# Tuning a minibinder against a Clostridiales topoisomerase

The target is a topoisomerase, possibly a single domain of it, from Clostridiales Family XVII Incertae Sedis.

Target sequence: MLEEPFAIIVEGKNDRSRLRAVIPPEIPIILTFGIPNQDRLERIRKAVRHHTVIIFTDADAAGRRIRRILREAFPDAINVYTKPGYNGVEHTPIDYISERFKRLGILECESPYFK

Starting binder: SEEERREFLAALAAYHAQMARLRGKGITGNLPRYERKMRKILRIAAAGRFIKAEELAENLVREMEEEEPDNQ

All structures and binding changes here were computed, not measured.

## Variant 1

The binder received glutamine in place of Arg33, valine in place of Arg49, tryptophan in place of Glu54 and aspartate in place of Glu63. Arg33 had rested on the target's Pro75, and Arg49 had grazed its Met1. Glu54 had salt-bridged the target's Arg103, while Glu63 held Arg71, Asn79 and Tyr81.

The predicted result was much weaker binding than the starting design. No reliable complex emerged, but removing one acid and shortening another may have broken their salt bridges.

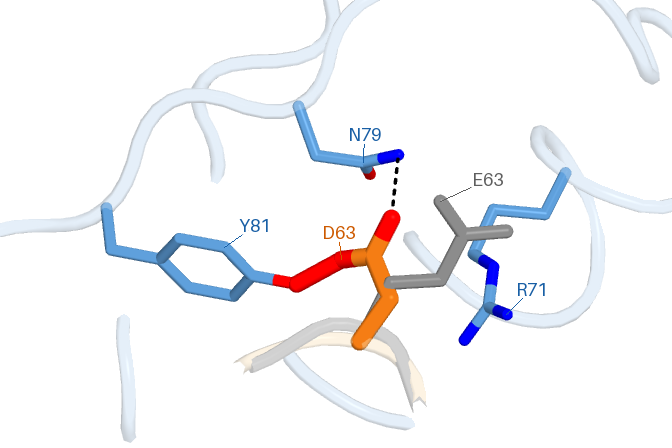
Aspartate in place of Glu63 (old side chain gray, new orange), with the target's Arg71, Asn79 and Tyr81 in blue. These views use one predicted model apiece and draw its polar contacts as dashes; some don't hold up in repeat predictions, and the text doesn't count them.

## Variant 2

Proline went in place of Lys37 in helix 2, and valine in place of Asn59 in helix 3. Both originals had hydrogen-bonded to the target's backbone, Lys37 at Pro75 and Ala77, and Asn59 at Asn79.

These mutations made the binder far worse in the prediction, with no dependable placement. Neither new side chain can donate a hydrogen bond, and proline probably also distorted the helix.

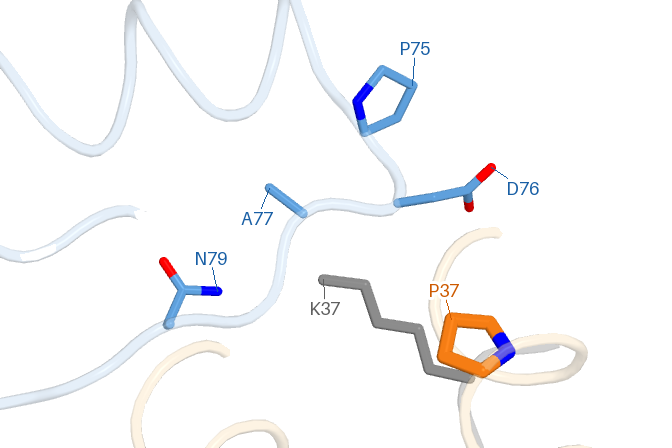
Proline in place of Lys37, laid onto the earlier pose beside the target's Pro75, Asp76 and Ala77.

## Variant 3

Late in helix 3, the binder took aspartate in place of Glu67 and alanine in place of Pro69. Neither original had touched the target consistently.

This form was predicted to outperform the starting design and became the current lead. Ala69 only brushed the target's Arg64, but the binder's Asp70 gained a salt bridge to Arg68, while Arg62 and Glu66 lost hydrogen bonds to the target. Removing proline may have let the helix end settle differently, though neither mutation was tested alone.

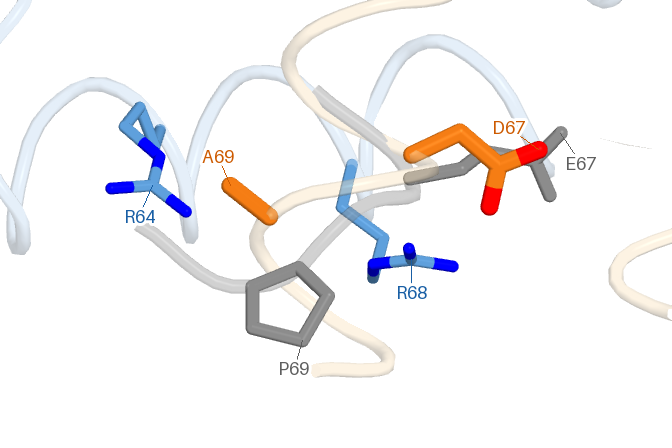
Aspartate in place of Glu67 and alanine in place of Pro69, with the target's Arg64 and Arg68.

## Variant 4

Alanine in place of Gly24, a helix 1 residue with no steady contact, came with leucine in place of Lys52, which had leaned on the target's Leu104 from helix 3.

Placed in the current lead, they shifted predicted binding unfavorably and were dropped. Leu52 kept the Leu104 contact, and the binder's Glu66 and Asp67 picked up the target's Tyr81 and Arg71, respectively. The contacts did not explain the decline.

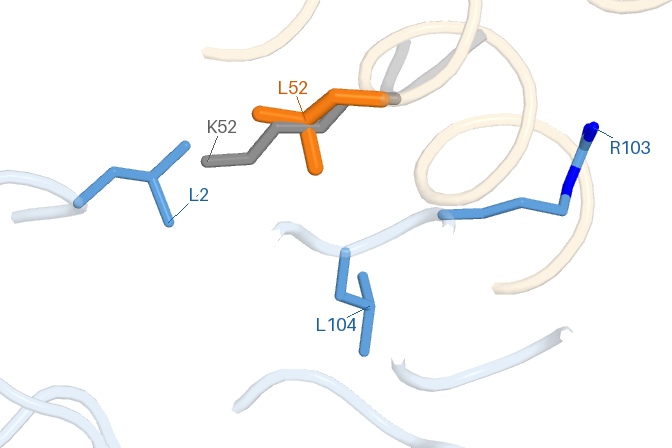
Leucine in place of Lys52, near the target's Leu2, Arg103 and Leu104.

## Variant 5

Leucine in place of Lys52, the neighbor of the target's Leu104, was now paired with proline in place of Glu7, a helix 1 residue outside the interface.

The pair produced weaker predicted binding, so the current lead stayed. Leu52 again met Leu104, and the binder's Asp67 bridged to the target's Arg71, leaving no evident cause.

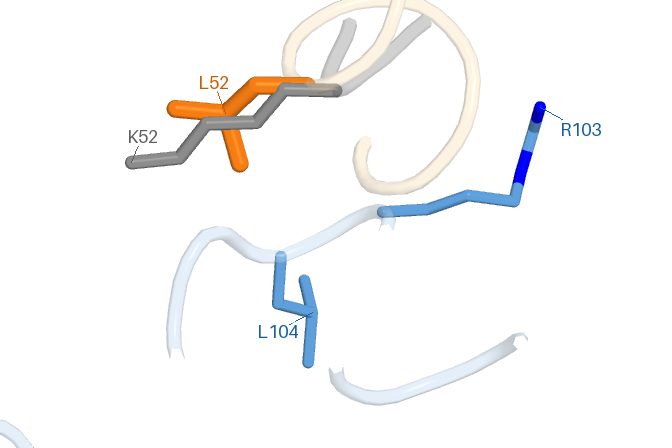
Leucine in place of Lys52, beside the target's Arg103 and Leu104.

## Variant 6

The mutations were glutamate in place of Arg36, aspartate in place of Glu54, tryptophan in place of Glu55 and leucine in place of Arg62. Arg36 had paired with the target's Asp76, and Arg62 had lain against its Tyr81. Glu54 had salt-bridged the target's Arg103, and Glu55 both Arg100 and Arg103.

Together they made the binder bind far worse in the model, which could not position it reliably. An acid facing Asp76 and the loss of Glu55's charge were both plausible causes.

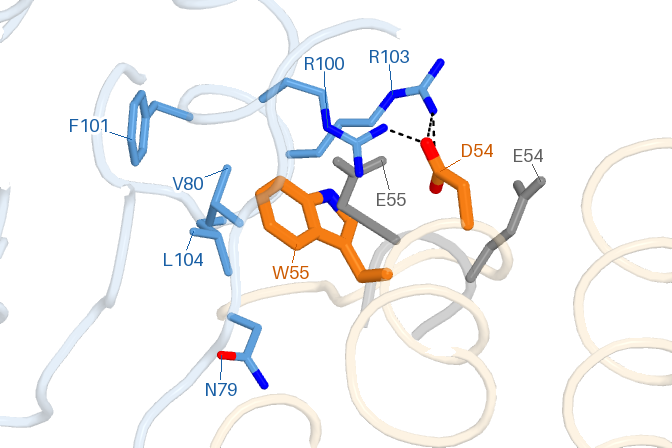
Tryptophan in place of Glu55 and aspartate in place of Glu54, with the target's Arg100, Arg103 and Leu104.

## Variant 7

This variant combined leucine in place of Lys52, next to the target's Leu104, with leucine in place of Asn59, which had hydrogen-bonded to the backbone of the target's Asn79.

It was predicted to perform worse than the current lead and was set aside. Leu59 traded that bond for contact with the target's Val80 and stayed against Tyr81. The binder's Glu63 and Asp70 lost polar contacts while Glu66 and Asp67 gained others, so the cause was unclear.

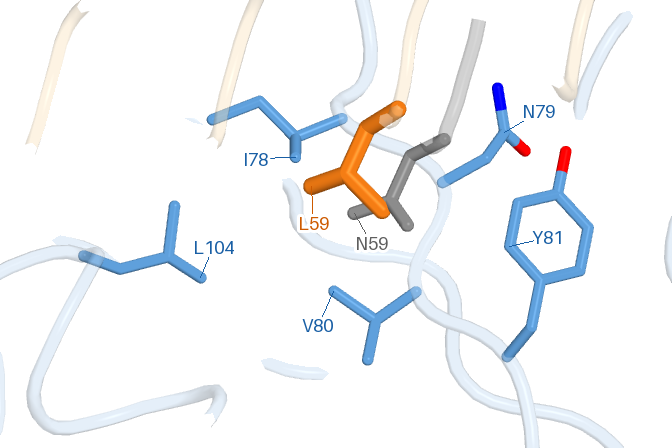
Leucine in place of Asn59, near the target's Asn79, Val80 and Tyr81.

## Variant 8

The binder took histidine in place of Arg33, serine in place of Lys37, valine in place of Ile51 and lysine in place of Glu66. On the target, these had touched Pro75, the Ala77 backbone, Arg103, and the Arg67 and Arg71 pair, respectively.

The set shifted predicted binding sharply for the worse, leaving no trustworthy complex. Lys66 would have faced like charges, and serine was probably too short to replace lysine's reach.

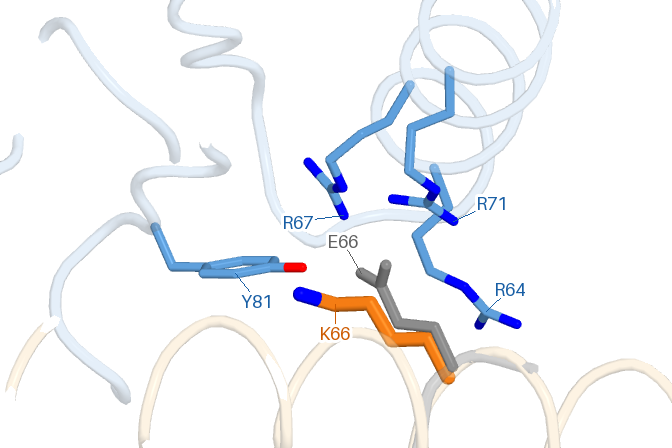
Lysine in place of Glu66, laid onto the earlier pose beside the target's Arg64, Arg67, Arg71 and Tyr81.

## Variant 9

Isoleucine in place of Arg33 accompanied leucine in place of Asn59. Arg33 had rested on the target's Pro75, close to its positively charged Arg71, and Asn59 had bonded to its Asn79 backbone.

These produced tighter predicted binding, and the variant became the current lead. Ile33 kept Pro75 without the like-charge encounter, while Leu59 nestled among the target's Asn79, Val80, Tyr81 and Leu104. Less repulsion and more nonpolar contact could both have helped, although Leu59 had not been enough in variant 7.

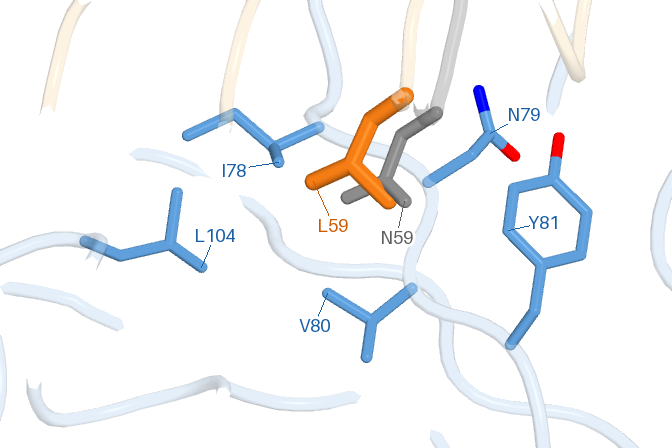
Leucine in place of Asn59, with the target's Asn79, Val80, Tyr81 and Leu104.

## Variant 10

Glutamate went in place of Lys37, the hydrogen-bond donor to the target's Pro75 and Ala77 backbone, and tyrosine in place of Arg62, which had lain on the target's Tyr81.

The mutations made the binder much worse by prediction, with no settled position. Glutamate cannot donate to backbone carbonyls and may have been repelled by the target's Asp76. Tyrosine's share was unknown.

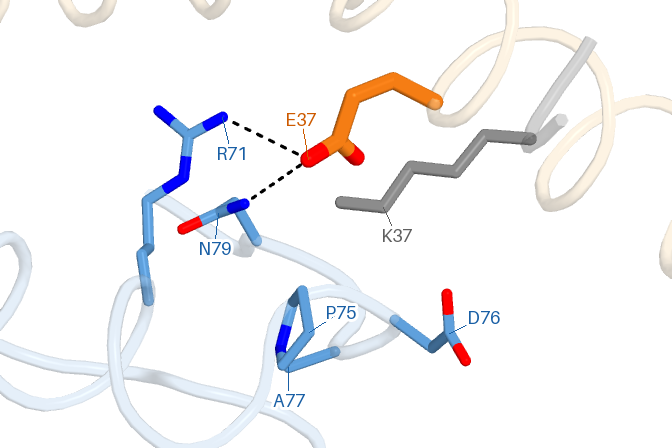
Glutamate in place of Lys37, near the target's Pro75, Asp76 and Ala77.

## Variant 11

Arginine in place of Ile33 and asparagine in place of Leu59 restored the original residues at the target's Pro75 and Val80 region. With them came methionine in place of Arg49 and glutamate in place of Asp70, which had salt-bridged the target's Glu3 and Arg68, respectively.

This form performed worse than the current lead in the prediction and was discarded. Glu70 kept its bridge and Asn59 regained its backbone bond, but Met49 lost contact and Arg33 again approached the target's Arg71. That fitted variant 9 without isolating a cause.

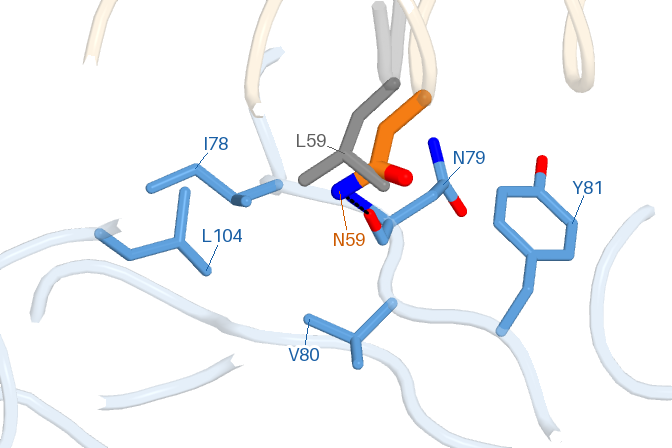
Asparagine in place of Leu59, with the target's Asn79, Val80 and Tyr81.

## Variant 12

Glutamine in place of Lys37, at the target's Pro75 to Ala77 loop, was joined by leucine in place of Ile51, which had sat against the target's Arg103.

In the current lead, they shifted computed binding very unfavorably, and no credible complex formed. Glutamine can donate hydrogen bonds, so lysine's charge or length may have mattered, though Leu51 could also have been responsible.

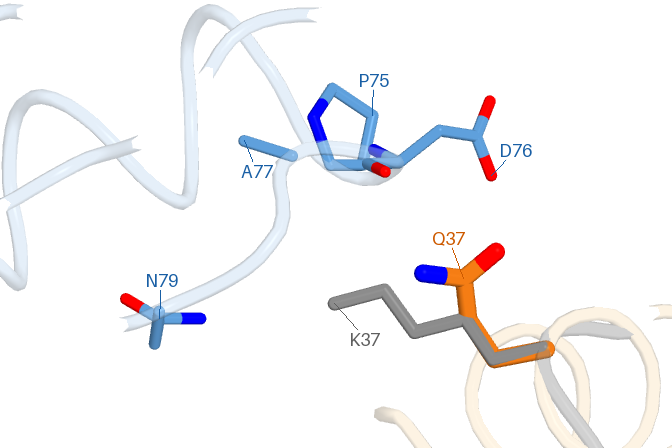
Glutamine in place of Lys37, laid onto the earlier pose beside the target's Pro75, Asp76 and Ala77.

## Variant 13

The binder received isoleucine in place of Lys37, threonine in place of Arg49, and aspartate in place of both Glu54 and Leu59. These had engaged the target's Pro75 to Ala77 loop, Glu3, Arg103 and the Val80 region, respectively.

The result was far weaker predicted binding, without a reliable placement. Isoleucine could not make lysine's hydrogen bonds, and Asp59 probably put a charge against a largely nonpolar patch.

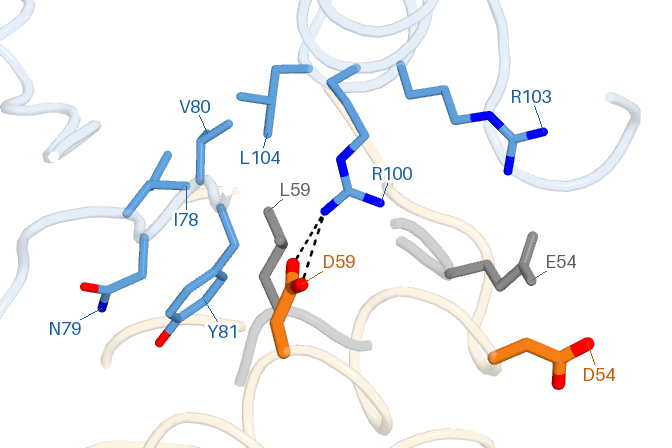
Aspartate in place of Leu59 and Glu54, with the target's Val80, Tyr81, Arg103 and Leu104.

## Variant 14

Tyrosine went in place of Ile33, which had touched the target's Pro75, and arginine in place of Lys52, which had touched its Leu104.

They made the binder much worse in the prediction, and its position became uncertain. Both replacements are bulkier, so crowding was possible, but no contacts were available to confirm it.

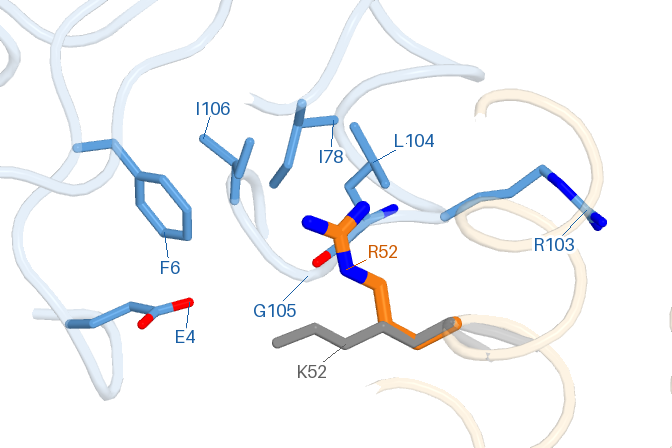
Arginine in place of Lys52, laid onto the earlier pose near the target's Glu4, Phe6, Arg103 and Leu104.

## Variant 15

Outside the interface, the binder took isoleucine in place of Leu22 and asparagine in place of Thr28. It also took alanine in place of Ile51, against the target's Arg103, and asparagine in place of Leu59, against its Val80 and Leu104.

This form was predicted to perform far worse than the current lead. Ala51 hardly reached Arg103, Asn59 exchanged Val80 and Leu104 for the Asn79 backbone bond, and the binder's Ile33 left the target's Pro75. Thinner nonpolar packing was a likely contributor.

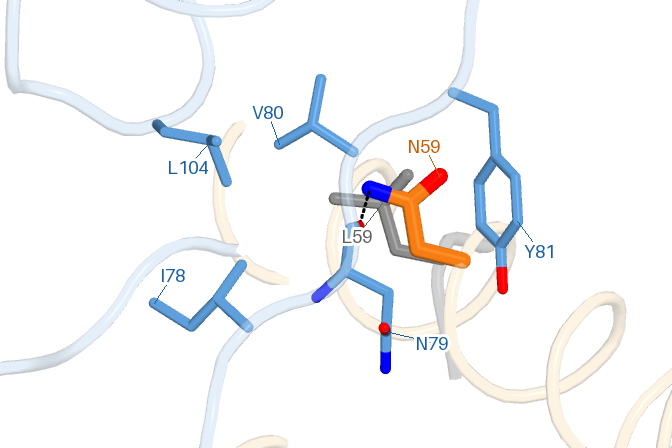
Asparagine in place of Leu59, near the target's Asn79, Val80, Tyr81 and Leu104.

## Variant 16

The mutations were leucine in place of Ile33, histidine in place of Tyr34, leucine in place of Glu55 and aspartate in place of Glu66. Ile33 had touched the target's Pro75, and Tyr34 had hydrogen-bonded to its Arg71. Glu55 had held the target's Arg100 and Arg103, and Glu66 its Arg67 and Tyr81.

They shifted predicted binding steeply downward, with no dependable complex. As in variant 6, losing Glu55's salt bridges was one suspect among several.

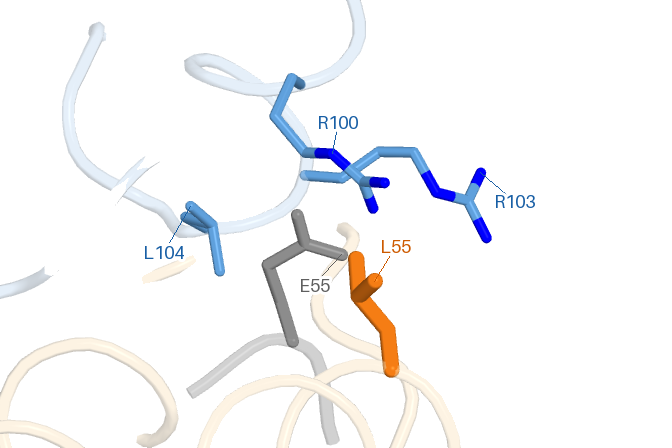
Leucine in place of Glu55, with the target's Arg100, Arg103 and Leu104.

## Variant 17

The binder received proline in place of Glu7, alanine in place of Ile44, leucine in place of Lys52 and serine in place of Asn71. Only Lys52 had touched the target steadily, at Leu104.

The combination produced tighter predicted binding and became the current lead. Leu52 stayed on Leu104, the binder's Lys40 gained contact with the target's Met1, and Leu59 drew away from Leu104. Pro7 and Leu52 had fared worse together in variant 5, so the gain presumably depended on Ala44, Ser71 or the mutations from variant 9. The contacts did not settle which.

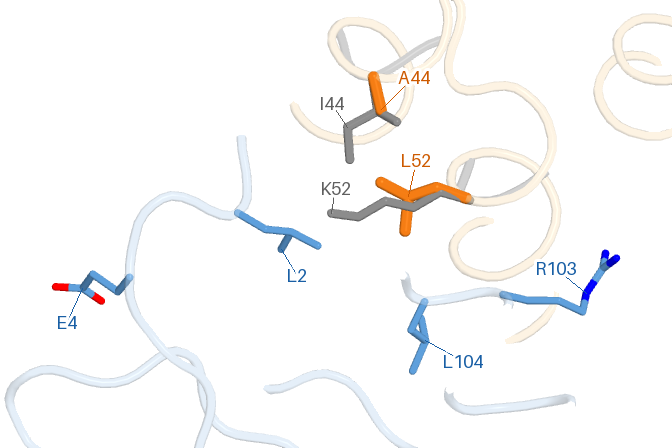
Leucine in place of Lys52 and alanine in place of Ile44, with the target's Leu2, Glu4, Arg103 and Leu104.

## The resulting design

Variant 17 was the best overall, carrying the mutations of variants 3, 9 and 17. It was predicted to bind far better than the starting design, with a confidently modelled interface.

Final binder: SEEERRPFLAALAAYHAQMARLRGKGITGNLPIYERKMRKILRAAAAGRFILAEELAELLVREMEEDEADSQ

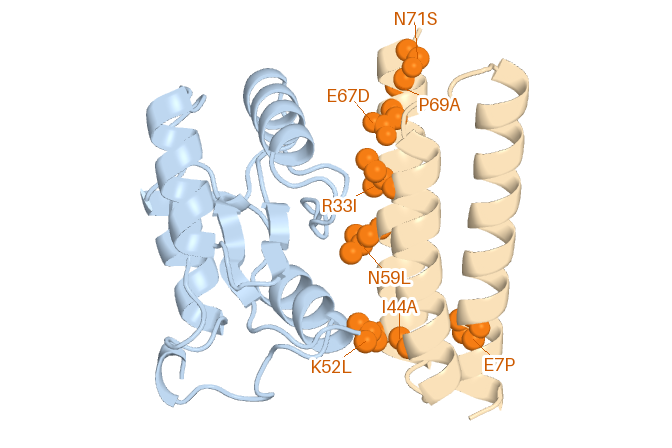
The final complex, with the target pale blue, the binder pale orange and side chains that differ from the start as orange spheres.

## What this target wants

The predictions favored acids along binder helix 3 facing the target's arginines: Glu54 and Glu55 at Arg103, with Glu55 also reaching Arg100; Glu63, Glu66 and Asp67 at Arg71; and Asp70 at Arg68. Between those groups they favored nonpolar side chains, with Leu56 on the target's Met1, Ile78 and Leu104, and Leu59 on its Val80 and Tyr81. The binder's Ile51 covered Arg103, while Leu52 at Leu104 appeared in an improved design only once in four tries.

On helix 2, they favored isoleucine at position 33 against the target's Pro75, Arg36 opposite its Asp76, and Lys37 bonding to the backbone of that loop. Every variant that replaced Lys37 was predicted to bind far worse, although each carried other mutations too.

With the same caveat, the predictions argued against reversing or removing paired charges, shortening the glutamates at 54, 63 and 66, shrinking Ile51, placing an acid at 59, and adding bulk at 33 and 52 together.